The target is holo-[acyl-carrier-protein] synthase from the Terrabacteria group.

Target sequence: MIAGVGVDMIEVARIERAVAHWGDRFLRRLFTPAEVARAGPGSLRPQRLAARFAAKAAVMTALGLGGRAMAWREIEVLNDTLGRPHVVLHGSADRIARQQGVAAVMVSLTHTSHVAIAQAVAVRHAGTRASPLTLPSPLNPLKYPGGSDDQTD

Starting binder sequence: MTLREKLMVKLWKYILGITGDDFSDEEDVEMADWYFGGPFTISHVVEILRNIQPSYYESEETYLEKRNELISILEDAAEDGNEKAKEALEEFLN

Backbone model:
Amino acid sequence: MIAGVGVDMIEVARIERAVAHWGDRFLRRLFTPAEVARAGPGSLRPQRLAARFAAKAAVMTALGLGGRAMAWREIEVLNDTLGRPHVVLHGSADRIARQQGVAAVMVSLTHTSHVAIAQAVAVRHAGTRASPLTLPSPLNPLKYPGGSDDQTD
Amino acid sequence: MTLREKLMVKLWKYILGITGDDFSDEEDVEMADWYFGGPFTISHVVEILRNIQPSYYESEETYLEKRNELISILEDAAEDGNEKAKEALEEFLN
């Protein structure tokens, strides 16, 4: 049973510029050491980091967590033994998911040289009623750069 | 720093869950600008306040602490004359 869905994308260049500007300090704010290691060295590192950033945002949307007091590092996107993307929730993210009866969050990631896209599906335990909580788009600003759904202020 | 920049950094640190690190205030403004992709708005704060619940946190004490951080942003904006912040405070103060 599906409790929620989310999709997000980010231009690879945005992540690349942030890494170039702030380096490891940027990475430590948004990624765990394991996630940084999975991105690895080499020419695809920006795309891999961007894909994981998009995945974290998609998971937040799927759980209805946009803008709640949750650190981005609480949503960890790694790979299982078969190399498939795998989500581990920590702290408040884990607590909120459990309270919604979410058994797992499934993700799929892809990228080009320019754009990374991810989608997330929150899967509920059998017999648990779902009440999807989706926060408005303004709390995910990377999806709406310079153009918010918020028409005021 | 301008008041707008100060409030944007407060919201940004709230989102990250950070209480201290090796960024200066000026660097936090730059990263918040990168994160938000545009101007900070009071609507961001109001949206968060409407959706948080005590059960989302490890304790009610933690919930109240986080809620009060957001309220203080509205109070600072209202004191500076922001009418949306003044209206929003009527909704969230007992």

All structures, and all judgments of whether binding rises, falls or holds, are computed rather than measured.

## Variant 1: Y56->L

With the loop mutation Y56->L, the binder is predicted to perform like the parent sequence, meaning the best design so far. Tyrosine packs against target I96, whereas leucine only grazes R95 and I96. The smaller side chain seems tolerated, but Y56 stays.

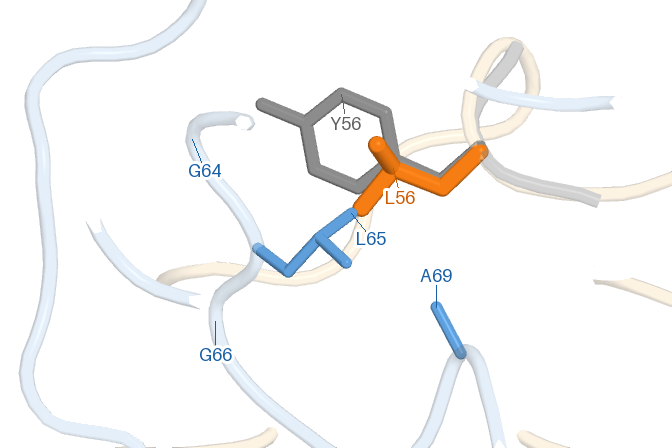
Y56->L (old side chain gray, new orange) near target G64, L65, G66 and A69 (blue), with the old binder overlaid on the new pose. These views use one predicted model apiece and draw its polar contacts as dashes; the text goes by what most predictions agree on, which may be fewer bonds.

## Variant 2: N51->L

Relative to the parent sequence, N51->L in helix 3 strengthens the predicted interaction. Asparagine hardly reaches target L135, while leucine packs against target R68, whose long aliphatic stem plausibly suits a nonpolar neighbor. Binder W34 also gains packing with R14, and binder Y35 a hydrogen bond to W72. L51 is carried forward.

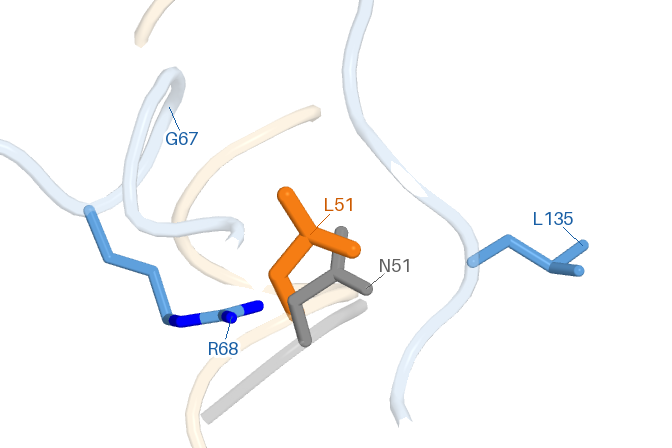
N51->L with target G67, R68 and L135.

## Variant 3: W12->F

Should the binder carry W12->F in helix 1, its predicted affinity rises. Tryptophan skims target R29 and L30, and phenylalanine only R29. The benefit may be indirect, since binder L16 now packs against target W72. F12 is kept.

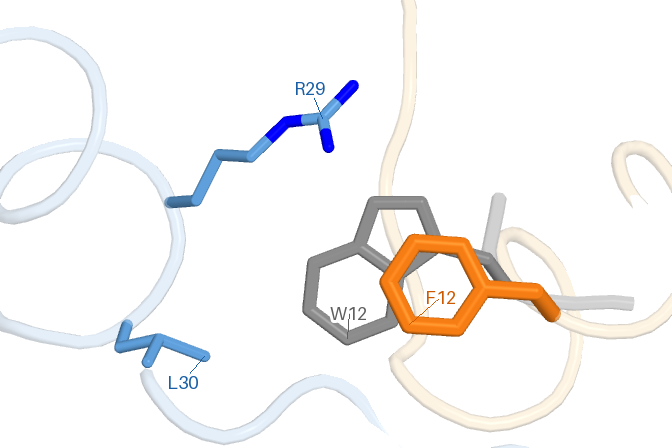
W12->F with target R29 and L30.

## Variant 4: P39->D, H44->Y, E47->D

With P39->D in a loop and H44->Y and E47->D in helix 3, the binder is predicted to outperform the parent sequence. None of the new residues holds a steady target contact, and of the old ones only H44 brushed the target, at Y144. The pose shifts, bringing binder L51 against target L65 and breaking a backbone hydrogen bond between binder Y35 and target R14. No single mutation can be credited, and all three are kept.

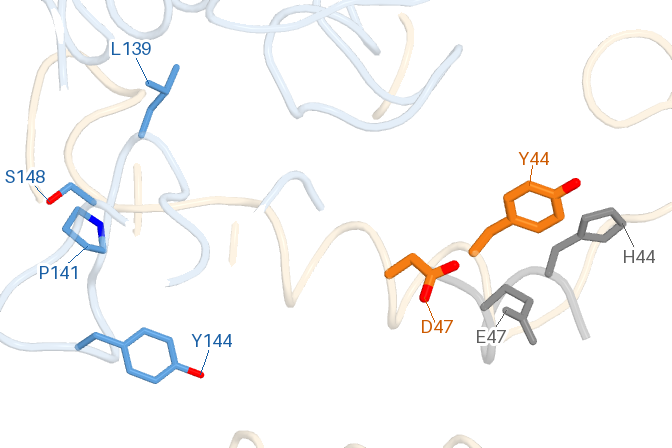
H44->Y and E47->D with target L139, P141, Y144 and S148.

## Variant 5: Q53->K

The loop mutation Q53->K leaves the modelled interaction about as strong as the parent's. Neither side chain engages the target consistently, which probably explains why the added charge matters little. Q53 stays.

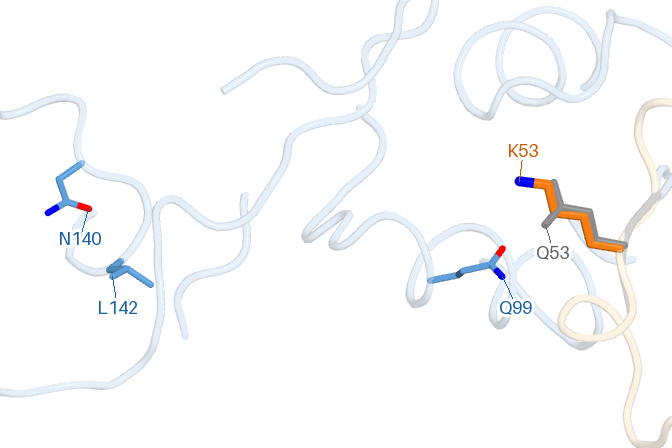
Q53->K with target Q99, N140 and L142.

## Variant 6: E58->L

If the binder takes E58->L in a loop, its computed affinity falls sharply. Glutamate lies just within reach of target R95, and leucine has no lasting contact. The binder repositions, putting its K13 near the like-charged target R29. Despite gains elsewhere, binder L16, Y35 and L51 lose, respectively, packing with R29, a hydrogen bond to W72 and packing with L65. The acid may help hold the pose. E58 stays.

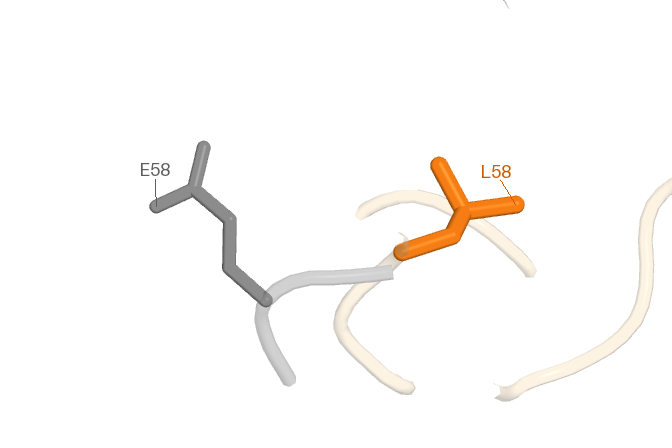
E58->L, with the old binder overlaid on the new pose and no target residue near enough to draw.

## Variant 7: D22->Q

With the loop mutation D22->Q, the binder is expected to match the parent sequence. Aspartate has only marginal contact with target R25, while glutamine makes a backbone hydrogen bond to it. The negative charge appears dispensable, but the new bond brings no clear gain, so D22 remains.

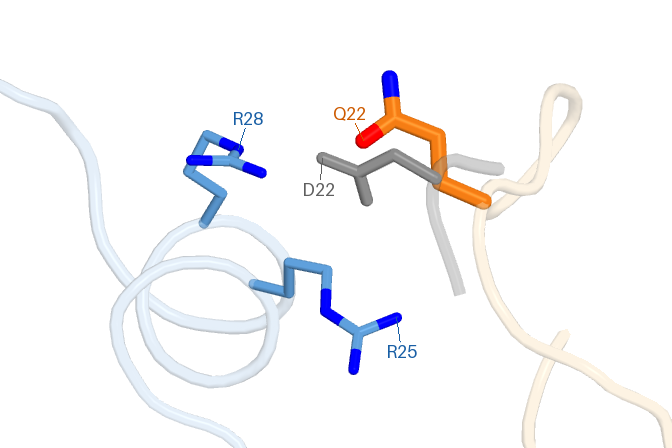
D22->Q with target R25 and R28.

## Variant 8: Y35->M

Compared with the parent sequence, Y35->M in helix 2 weakens the predicted interaction. Tyrosine packs against target W72 and hydrogen-bonds to both W72 and the R68 backbone. Methionine packs against L30, F53 and W72 but loses those bonds, and the pose moves. Extra nonpolar contact apparently cannot replace a ring with a polar tip. Y35 stays.

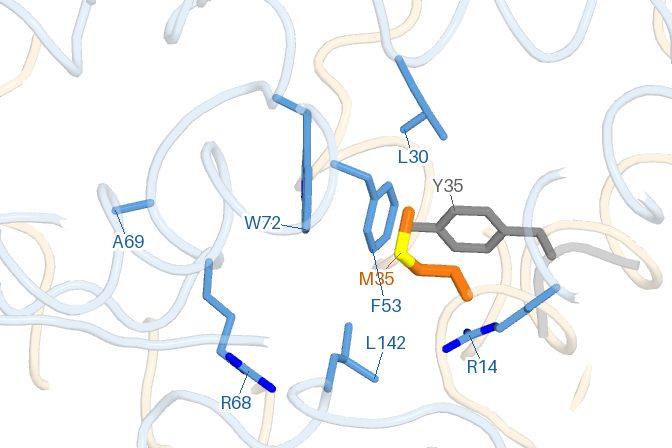
Y35->M with target R14, L30, F53, R68, A69, W72 and L142.

## Variant 9: M31->W, W34->F, Q53->N

Should the binder carry M31->W and W34->F in helix 2 plus Q53->N in a loop, its predicted affinity drops steeply. In the parent, M31 packs against target W22, F26 and R29, W34 fills the neighboring hydrophobic site, and Q53 has no stable contact. The variant cannot be placed reliably. Reshaping both packing residues may spoil the fit, though the effects cannot be separated here. The parent is retained.

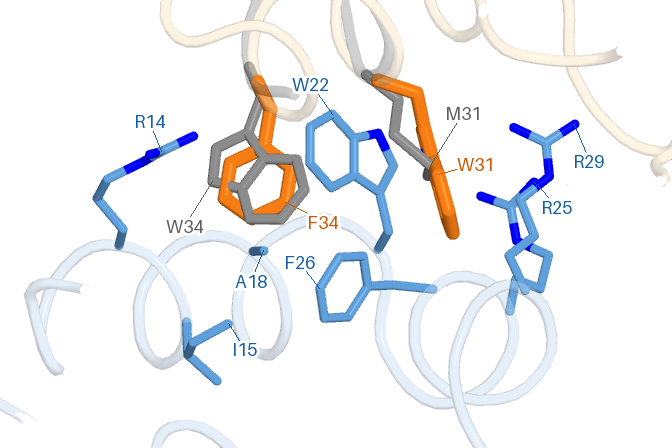
W34->F and M31->W, overlaid on the earlier pose, with target R14, I15, A18, W22, R25, F26 and R29.

## Variant 10: E27->L, S55->A, Y57->R

With E27->L in helix 2 and the loop mutations S55->A and Y57->R, the binder is predicted to fall far short of the parent sequence. There, E27 forms a salt bridge with target R25, S55 hydrogen-bonds to Q99, and Y57 brushes M70, S92 and R95. Leucine and alanine lack those polar groups, but no trustworthy pose emerges to show which change matters. None is kept.

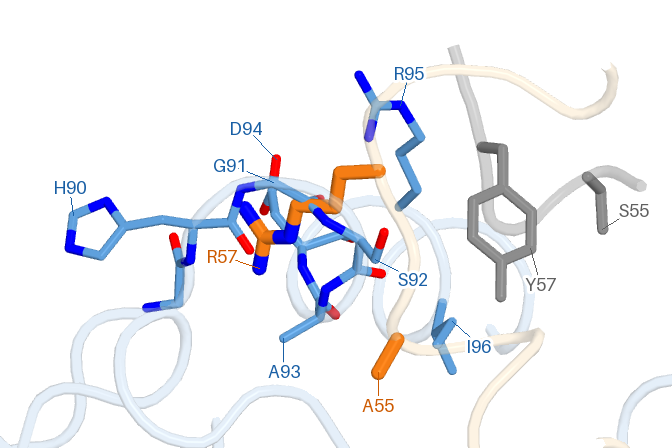
S55->A and Y57->R, overlaid on the earlier pose, with target residues L89 through I96.

## Variant 11: F23->Y, E27->W, E30->D

Relative to the parent sequence, F23->Y in a loop with E27->W and E30->D in helix 2 weakens modelled binding. Position 23 loses its packing against target W22, R25 and R29. W27 trades the R25 salt bridge for packing against W22 and R25, and the shorter D30 loses the hydrogen bond to H21. The pose shifts, and binder D21 loses its salt bridge to R29. Any of these could contribute, and the parent stays.

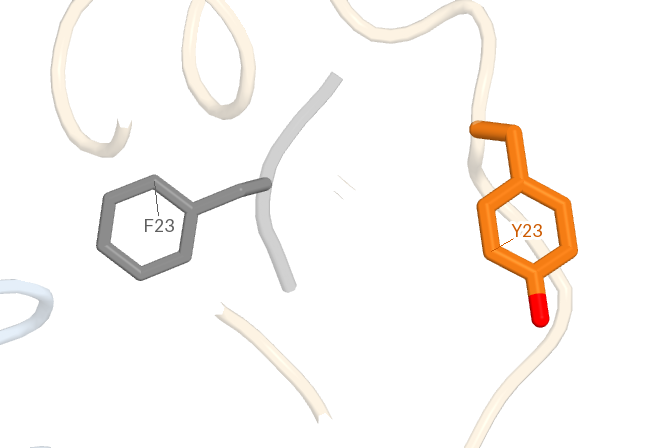
F23->Y, with the old binder overlaid on the new pose and no target residue within drawing range.

## Variant 12: F23->V

If the binder carries F23->V alone, its expected affinity falls. Like tyrosine before it, valine fails to keep the packing against target W22, R25 and R29. In the altered pose, binder E27 and D28 make new contacts with R25, evidently without compensating. The site seems to prefer phenylalanine's unsubstituted ring, which is retained.

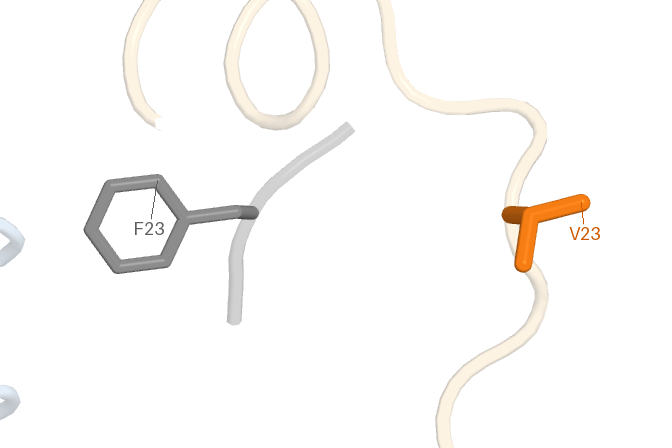
F23->V, with the old binder overlaid on the new pose and no target residue close enough to show.

## Variant 13: E30->R

With E30->R, the binder is predicted to underperform the parent sequence. Glutamate hydrogen-bonds to target H21, whereas arginine merely grazes H21 and W22, and the salt bridge from binder D21 to target R29 disappears. Since aspartate also misses H21, both reach and the ability to accept a hydrogen bond probably matter. E30 stays.

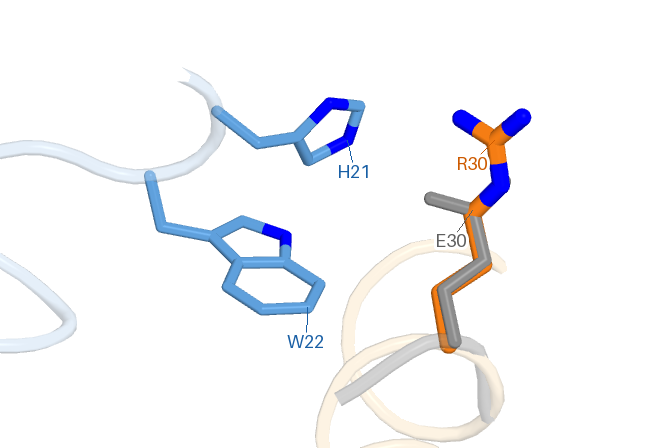
E30->R with target H21 and W22.

## Variant 14: D22->Y

Against the parent sequence, D22->Y makes the computed interaction weaker. The faint contact with target R25 vanishes and the binder shifts: its L16, F23 and W34 lose packing with R29, W22 and F53, respectively. Given that glutamine is tolerated, the bulky ring is a likelier cause than the lost charge. D22 stays.

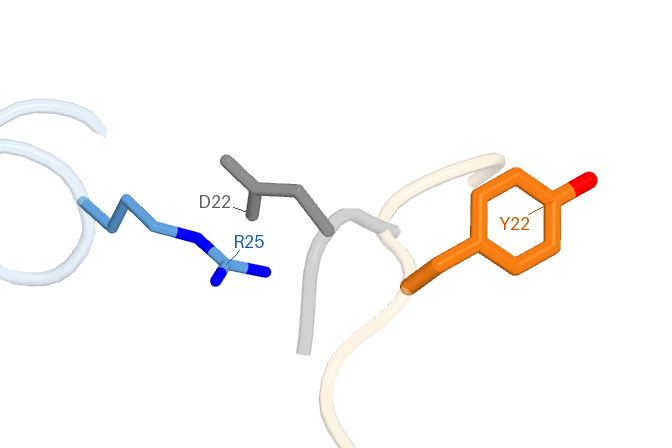
D22->Y near target R25, with the old binder overlaid on the new pose.

## Variant 15: F12->Y, I48->Y, Q53->E

Should the binder carry F12->Y in helix 1, I48->Y in helix 3 and Q53->E in a loop, its predicted affinity falls greatly. Y12 turns a glancing contact with target R29 into a hydrogen bond. Where I48 skimmed A69, Y48 packs along target G67 to A69 and hydrogen-bonds to that loop's backbone. E53, like Q53, holds no contact. The pose moves, and binder D22 replaces D21 as R29's salt-bridge partner. These contacts do not explain the loss. The parent is retained.

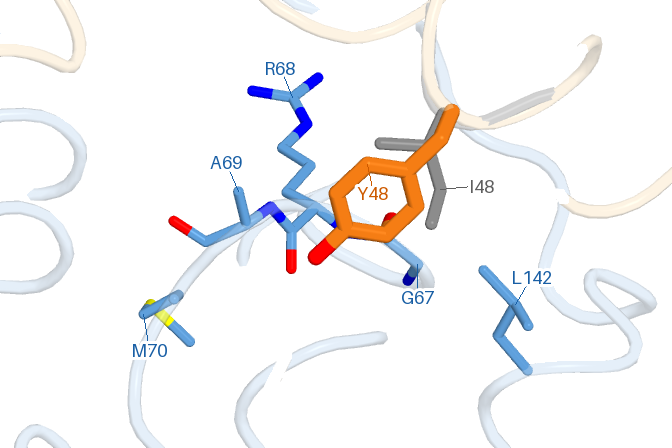
I48->Y near target G67, R68, A69, M70 and L142, with the old binder overlaid on the new pose.

## Variant 16: W34->F

With W34->F alone, the binder is predicted to perform far below the parent sequence. Tryptophan packs against target R14, I15, A18, W22, F26, L30 and F53. Phenylalanine loses I15, L30 and F53, along with the hydrogen bond to the R14 backbone, and the pose shifts. The site seems to need the indole's size and NH donor. This mutation could account for much of variant 9's loss. W34 stays.

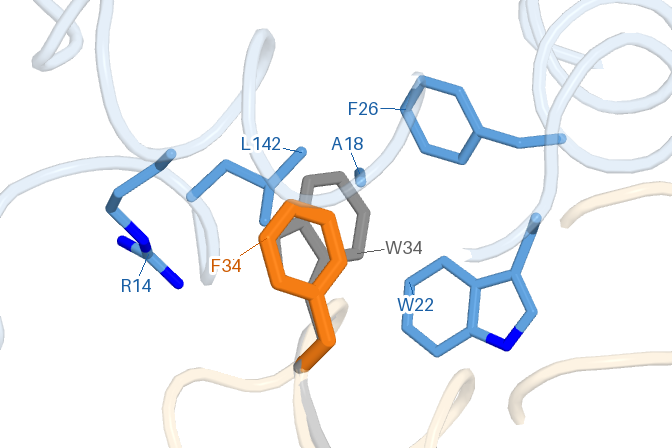
W34->F near target R14, A18, W22, F26 and L142, with the old binder overlaid on the new pose.

## Variant 17: Y57->R

Relative to the parent sequence, Y57->R alone makes the predicted interaction much weaker. Tyrosine's light contacts with target M70, S92 and R95 vanish. As the binder moves, its L51 leaves target L65 and its Y56 leaves I96. The ring may support this loop, or arginine may be repelled by R95, and either could contribute to variant 10's loss. Y57 stays.

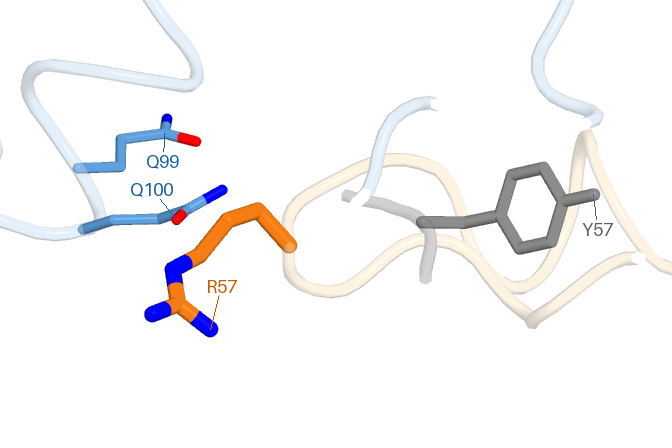
Y57->R near target Q99 and Q100, with the old binder overlaid on the new pose.

## What the target wants

The best design is variant 4, which carries W12->F, P39->D, H44->Y, E47->D and N51->L. It is predicted to bind far better than the starting sequence, with a confidently modelled interface.

Final binder sequence: MTLREKLMVKLFKYILGITGDDFSDEEDVEMADWYFGGDFTISYVVDILRLIQPSYYESEETYLEKRNELISILEDAAEDGNEKAKEALEEFLN

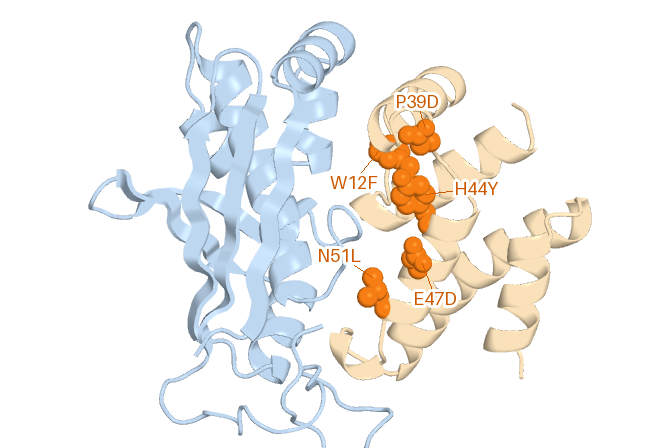
The final complex, with the target pale blue, the binder pale orange and side chains that differ from the start as orange spheres.

The predictions favor a hydrophobic core with tryptophan at binder position 34, flanked by F23 and M31 against target W22, F26 and R29. Position 35 suits a tyrosine that both packs and hydrogen-bonds at target W72, which binder L16 also contacts. Around this core, the favored design pairs binder D21 and D28 with target R29, E27 with R25, and E30 with H21, although of these only E30 is tested alone.

Further along, the predictions favor leucine at binder position 51, against target L65, with S55 and Y56 meeting target Q99 and I96. They also prefer phenylalanine to tryptophan at 12, and favor keeping Y57 and E58 despite their light contacts. They disfavor smaller side chains at 23 or 34, methionine at 35, tyrosine at 22, leucine at 58, and arginine at 30 or 57 against this arginine-rich surface.